The target was a bacterial AraC family transcriptional regulator.

Target sequence: MILLFCEIMRQYKDRQIFAGRRDIRQIMEILDYIEKNCLSITLKSTADHFGFHPNYLSSYIKKSTGQSFKELIIMQKMCQACFYLTNTEMPVYEIAEKIGYDNLGFFYKEFEKLYHMTPQTYRQLKI

Starting nanobody, numbered sequentially rather than by an antibody scheme: QVQLQESGGGLVQPGGSLRLSCAASGLTVSTVTASWYRQAPGKERELVATTSATTGISQYADSVKGRFTISRDNAKNTVSLQMNSLKPEDTAVYYCNLIVIEDDNVYEYWGQGTQVTVSS

Predicted complex (target, then binder):
């Protein structure tokens, strides 16, 4: 929860969208669920879990966070990658597999879209 | 066969400037993520600057922000590091690093290094 929420706040231009919302607890519960289960869930399965129609959940997530469900999944996977990069000596290809990428080149490109550097470079810069 | 050759190192006084160049053969620098690393005696190699092929955005180590600039010259097929306001702490061997992404594969290439010494 904290990692995904913090990453959303980092990416999101207008932080005031979260401020003043009565039901911030519900979006936090959804983000926590995504954080804990990102490797195994879909929009539909997540909607079923919370008792929502998929279209409602999709719109609610986008309105609440500025991100689509798919974007949140990618963001969480990349946050997990950063954890492994900074806290382990695990080879980058193993990290990619562990977070559900079977195409190493695609993992590199997705990581660069968020962090503007390669996973290996990230490991060096943060240390 | 890919080869990288760094040049432009040397001895310079504090406050001076140097421009490092990394010439590549066997690949095209416009399509790769390029980085400069450095290693001071007795220290671990550290990232100095990187420029992403995917986003075109450059990132810098905090110790060099505002003083160093990474750039590409596609006509000469080189990657450069402009180093201004040099300090004794910048003394190190500087290495060029290129990352090539081809479909499912990622390839990493290193140069042999060029010495930069900042001393009065």
């Amino acid at each position: 929860m904290i990692l995904l929420f913090c990453e959303i706040m980092r990416q999101y231009k207008d932080r005031q969208i979260f401020a003043g919302r009565r039901d911030i607890r519900q979006i936090m519960e959804i983000l926590d669920y995504i954080e804990k289960n990102c490797l195994s869930i879909t929009l539909k399965s997540t909607a079923d879990h919370f008792g929502f129609h998929p279209n409602y959940l999709s719109s609610y997530i986008k309105k609440s966070t500025g991100q689509s469900f798919k974007e949140l999944i990618i963001m969480q996977k990349m946050c997990q990658a950063c954890f492994y990069l900074t806290n382990t000596e695990m080879p980058v290809y193993e990290i990619a597999e562990k977070i559900g990428y079977d195409n190493l080149g695609f993992f590199y490109k997705e990581f660069e879209k968020l962090y503007h550097m390669t996973p290996q470079t990230y490991r060096q810069l943060k240390i | 066969q890919v080869q990288l050759q760094e040049s432009g190192g040397g001895l310079v006084q504090p406050g001076g400037s140097l421009r490092l160049s990394c010439a590549a053969s066997g690949l095209t620098v416009s399509t790769v993520t390029a980085s400069w690393y450095r290693q001071a005696p007795g220290k671990e190699r550290e990232l100095v600057a990187t420029t992403s092929a995917t986003t075109g955005i450059s990132q810098y180590a905090d110790s060099v922000k505002g003083r160093f600039t990474i750039s590409r010259d596609n006509a000469k097929n080189t990657v450069s590091l402009q180093m201004n306001s040099l300090k004794p702490e910048d003394t190190a061997v500087y290495y060029c690093n290129l990352i090539v992404i081809e479909d499912d594969n990622v390839y990493e290439y290193w140069g042999q290094g060029t010495q930069v010494t900042v001393s009065s």

All structures and binding changes described here were computed, and none was measured at the bench.

## Variant 1: T55N

The T55N substitution was predicted to reduce affinity for the target. In the parent sequence, CDR2 residue Thr55 packed against the target's Lys113 and His116 and hydrogen-bonded to the histidine. With asparagine, the complex could not be modelled reliably. Threonine's compact pairing of methyl and hydroxyl may have suited this site better than an amide.

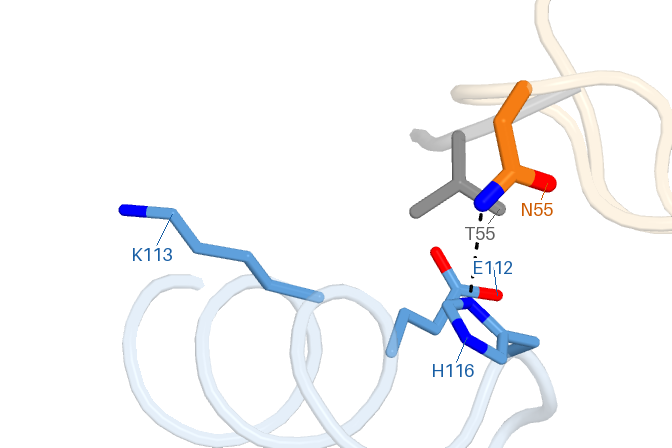
T55N beside target Glu112, Lys113 and His116, with the old side chain gray, the new one orange and target residues blue. The close-ups each come from a single predicted structure, whose polar contacts are dashed; only those that persist from model to model count as bonds in the text.

## Variant 2: E108L

For E108L, the predicted binding verdict was strongly unfavorable. The binder's Glu108, in CDR3, had only grazed target Gln120, yet the leucine variant gave no dependable binding arrangement. So faint a contact did not explain so large a loss.

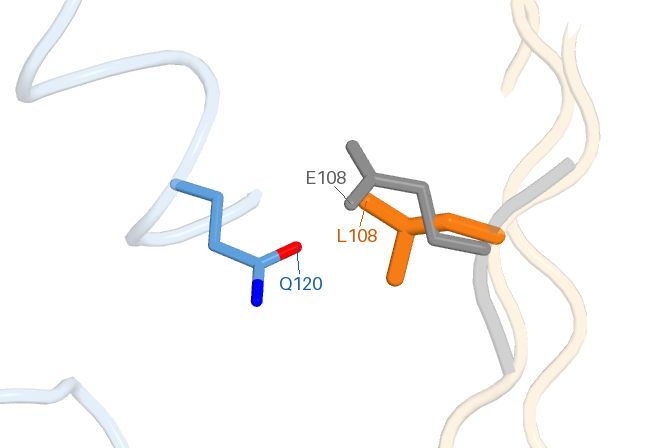
E108L near target Gln120.

## Variant 3: T54N

With T54N, recognition of the target was expected to deteriorate. Thr54 in CDR2 had packed against target Glu112 and hydrogen-bonded to it through both backbone and side chain. The asparagine variant could not be placed with confidence. An amide can also donate hydrogen bonds, but its longer reach probably fitted this close arrangement poorly.

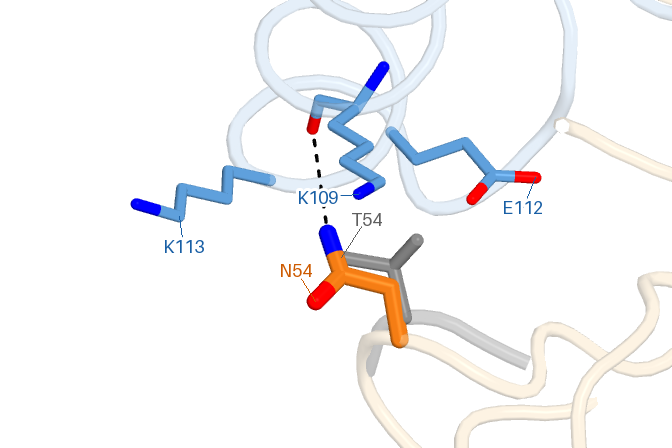
T54N with target Lys109, Glu112 and Lys113.

## Variant 4: I101M

When I101M was evaluated, the result was a tighter predicted binder than the parent sequence. CDR3 residue Ile101 had rested on target Gly105, Tyr108 and Lys109. Methionine kept the latter two and reached Glu112 in place of Gly105, perhaps because its flexible, unbranched chain could lie farther along the helix. The binder's Thr33 also gained packing on Glu112, and its Asp103 formed a backbone-to-backbone hydrogen bond with Gly105. I101M was carried forward.

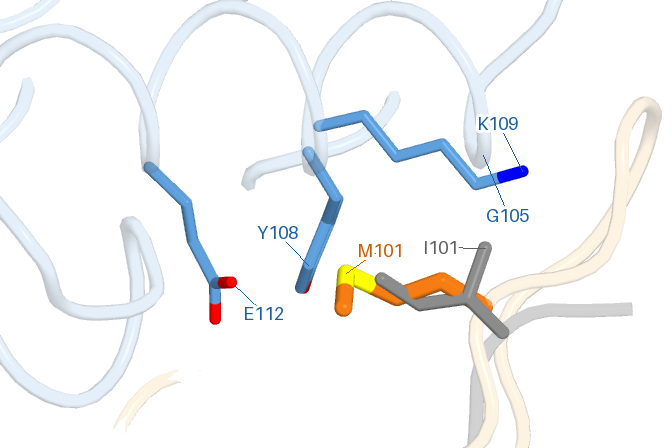
I101M with target Gly105, Tyr108, Lys109 and Glu112.

## Variant 5: I57T, Q59T and E102N

Together, I57T, Q59T and E102N lowered predicted affinity. The new CDR2 threonines still packed on target His116 and Met117, respectively. In CDR3, Asn102 brushed target Gly105 and Phe106 as glutamate had, and now Lys109 too. The backbone bond from binder Asp103 to Gly105 disappeared. That loss or the smaller CDR2 side chains could have mattered, but no single mutation could be blamed.

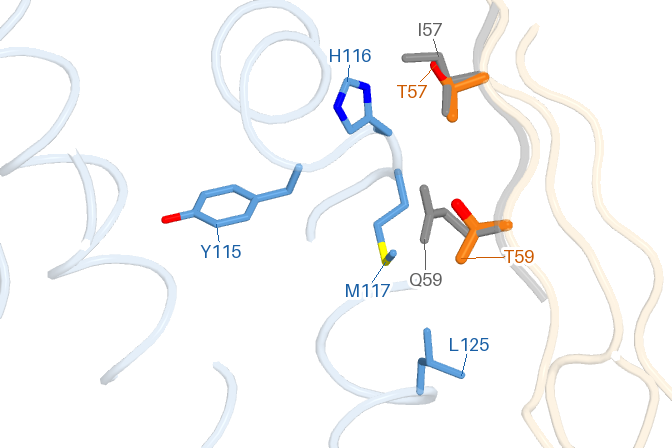
Q59T and I57T with target Tyr115, His116, Met117 and Leu125.

## Variant 6: T50S

The T50S substitution weakened computed affinity. Thr50 in CDR2 had packed on target Thr121, whereas serine, a methyl group smaller, scarcely reached it. The binder also lost Tyr37's hydrogen bond to Thr121, Thr33's packing on Glu112 and Ser52's packing on His116. The methyl seemed to help seat the surrounding interface.

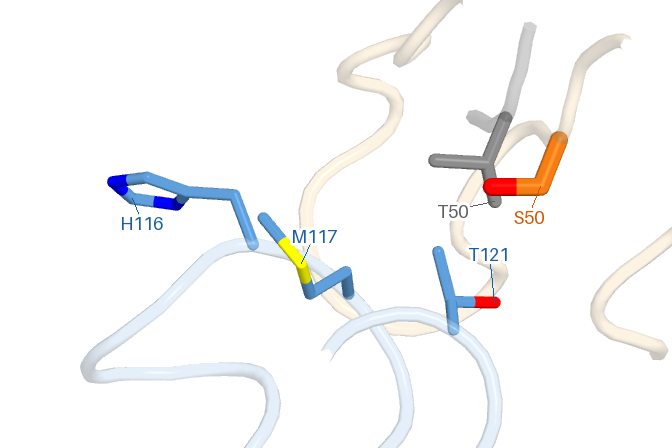
T50S with target His116, Met117 and Thr121.

## Variant 7: T50V

For T50V, the modelled verdict on binding was strongly unfavorable. Valine packed on target Met117 instead of Thr121, and binder Gln59 lost its own contact with Met117. Valine resembles threonine in shape but lacks the hydroxyl. Taken with the serine result, this suggested that position 50 needed both of threonine's groups.

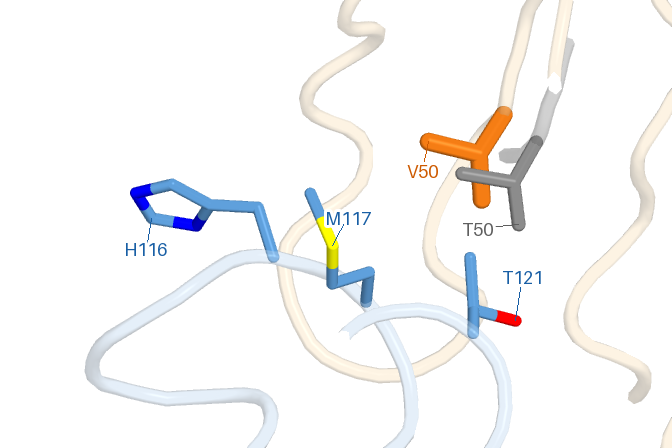
T50V with target His116, Met117 and Thr121.

## Variant 8: D104Q

With D104Q, recognition was predicted to continue essentially unaltered. Aspartate and glutamine at this CDR3 position both just skimmed target Asn103, Leu104 and Gly105, so charge and length apparently mattered little. The parent sequence was retained.

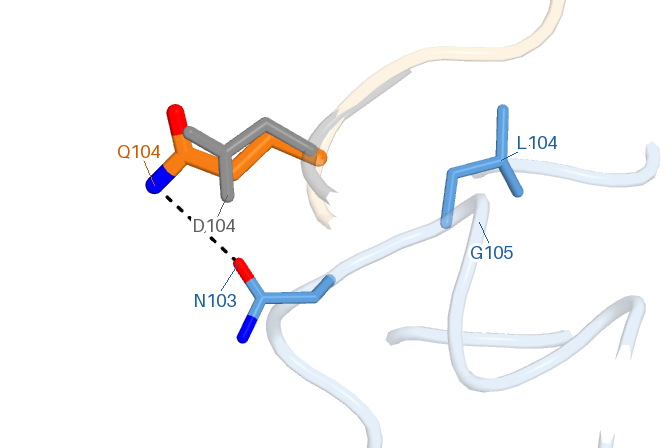
D104Q near target Asn103, Leu104 and Gly105.

## Variant 9: S35D, I99Q and Y107P

The combination of S35D, I99Q and Y107P gave a tighter predicted binder than the parent sequence. In CDR1, Ser35 had hardly touched target Thr121, while aspartate packed against it and formed a hydrogen bond. In CDR3, Ile99 had packed on target Tyr108 and Thr118. Glutamine gave up Tyr108, kept Thr118 and hydrogen-bonded to both Thr118 and Thr121. Neither tyrosine nor proline at binder position 107 made a lasting contact.

Polar partners for the two target hydroxyls plausibly outweighed the losses, which included binder Tyr37's bond to Thr121, Thr33's packing on Glu112 and Thr55's packing on Lys113. The mutations' separate effects were unknown, and all three were carried forward.

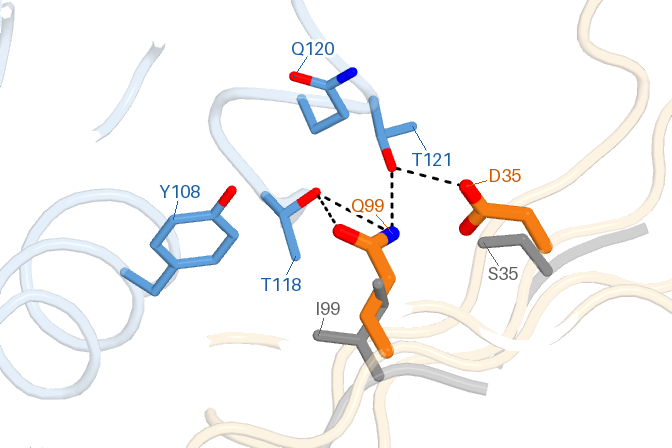
I99Q and S35D with target Tyr108, Thr118, Gln120 and Thr121.

## Variant 10: T31S

T31S left predicted affinity about the same. Neither side chain at this CDR1 position engaged the target consistently, which probably made the methyl dispensable. The mutation was not kept.

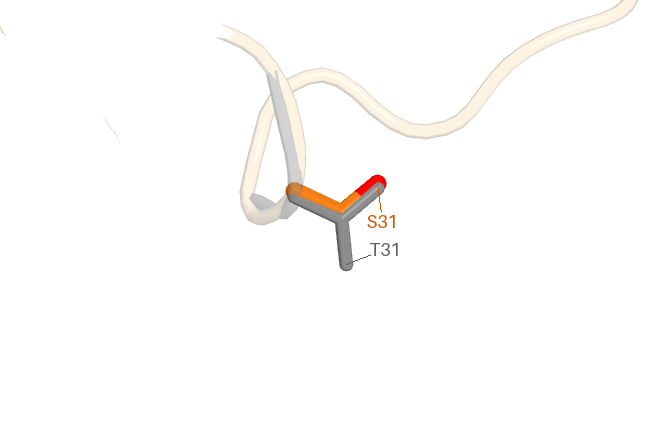
T31S, with no target residue close enough to be drawn.

## Variant 11: T33H, S52N and T55M

The T33H, S52N and T55M substitutions together sharply reduced predicted affinity. Thr33 in CDR1 and Ser52 in CDR2 had both hydrogen-bonded to target Glu112, while packing on Thr118 and His116, respectively. Thr55 had bonded to and packed on His116. No trustworthy complex emerged for the variant. Replacing three small hydroxyl residues with larger ones likely disrupted this network, though their individual shares were unresolved.

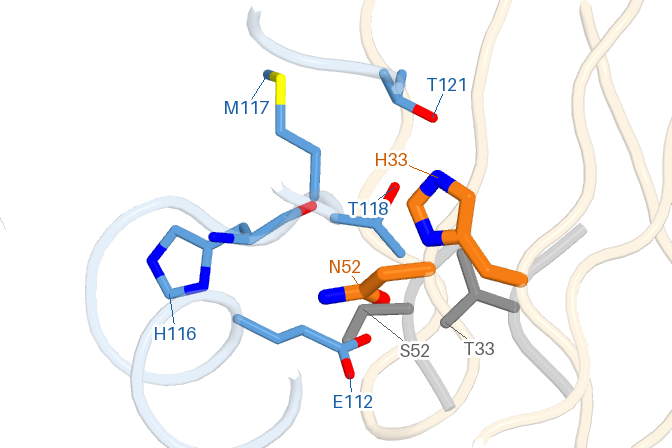
T33H and S52N with target Glu112, His116, Met117, Thr118 and Thr121.

## Variant 12: V106Y

For V106Y, the computed binding verdict was unfavorable. Tyrosine preserved this CDR3 valine's packing on target Leu104 and Tyr108 and added a hydrogen bond to the Gly105 backbone. Binder Met101 also gained contact with Thr118. However, binder Asp103 lost its backbone bond to Gly105, and Thr54 its packing on Lys113. The bulky ring may have shifted the binder at a cost exceeding the gains.

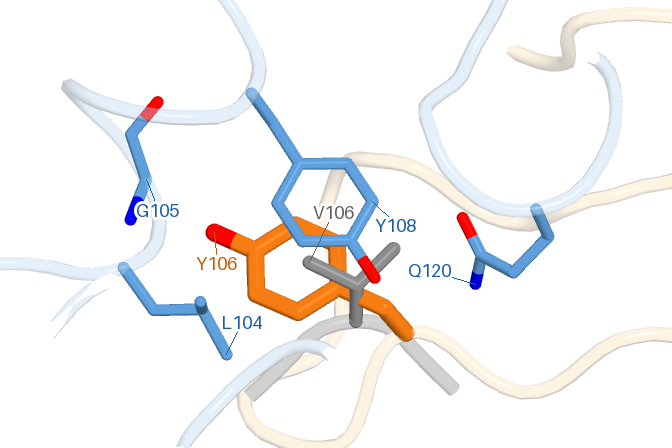
V106Y with target Leu104, Gly105, Tyr108 and Gln120.

## Variant 13: V100D

With V100D, recognition was expected to improve. Neither valine nor aspartate at this CDR3 position held a steady contact with the target. The backbone bond to target Gly105 passed from binder Asp103 to Asp104, hinting at a change in loop shape, but direct contacts did not explain the gain. V100D was carried forward.

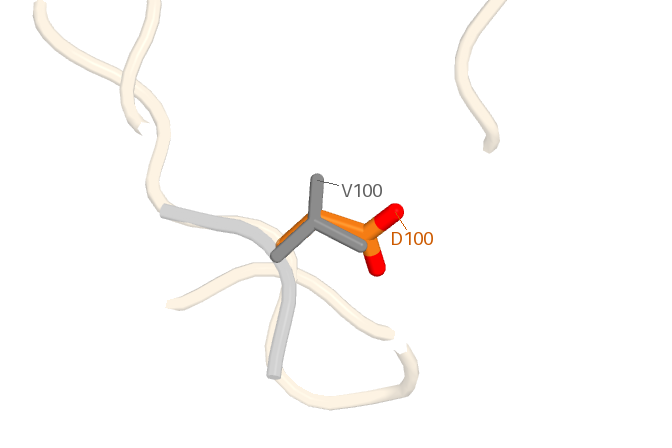
V100D, with no target residue near enough to be shown.

## Variant 14: V106L

Evaluation of V106L gave a looser predicted binder than the parent sequence. Leucine kept valine's contacts with target Leu104 and Tyr108 and added Gly105, while binder Thr33 regained packing on Glu112. But binder Gln99 now lay against Tyr108, losing its packing on Thr118 and its hydrogen bonds to Thr118 and Thr121. As with tyrosine, a larger residue here seemed to unsettle contacts elsewhere.

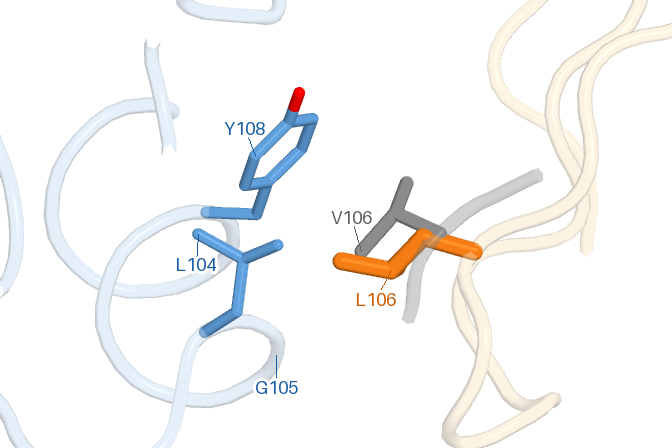
V106L with target Leu104, Gly105 and Tyr108.

## Variant 15: N105L

N105L kept modelled affinity roughly unchanged. Like the CDR3 asparagine it replaced, leucine only brushed target Leu104, apparently too lightly to benefit from hydrophobic packing. The mutation was not kept.

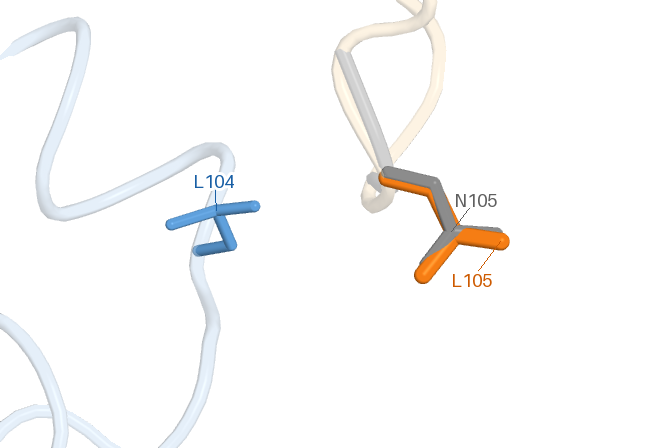
N105L near target Leu104.

## Final design and target preferences

The best design carried S35D, I99Q, V100D, I101M and Y107P. It was predicted to bind far better than the starting nanobody, with moderate confidence in the modelled interface.

Final sequence: QVQLQESGGGLVQPGGSLRLSCAASGLTVSTVTADWYRQAPGKERELVATTSATTGISQYADSVKGRFTISRDNAKNTVSLQMNSLKPEDTAVYYCNLQDMEDDNVPEYWGQGTQVTVSS

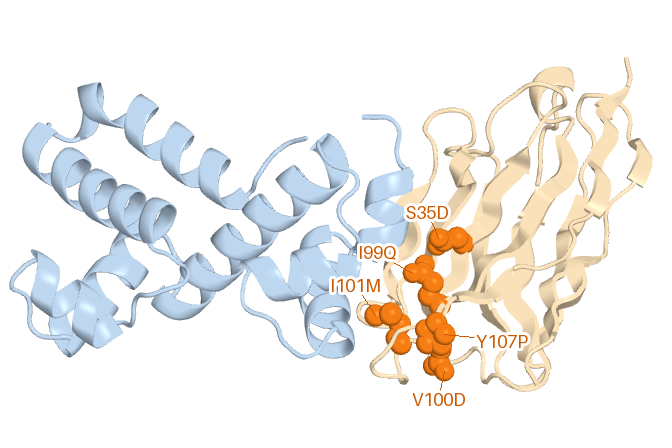
The final complex, with the target pale blue, the binder pale orange and side chains that differ from the start as orange spheres.

The predictions favored small hydroxyl residues at binder positions 33, 52, 54 and 55, around target Glu112 and His116. Target Thr118 and Thr121 appeared to suit polar partners, supplied by Asp35 and Gln99, which were only tested together with Pro107. Beside them, threonine at binder position 50 outperformed both serine and valine.

Along the target helix spanning Leu104 to Glu112, the predictions favored flexible methionine at binder position 101 and compact valine at 106, with aspartate at 100 helping indirectly. In the final model, binder Glu102 also formed a salt bridge with target Lys109, and Ile57 and Gln59 covered His116 and Met117. Framework Tyr37 packed on target Gln124, and Leu47 on Thr121 and Leu125.

Binder positions 31, 104 and 105 tolerated the mutations tried. The predictions argued against enlarging the hydroxyl residues around Glu112 and His116, adding bulk at binder position 106, or replacing the binder's Glu108 with leucine.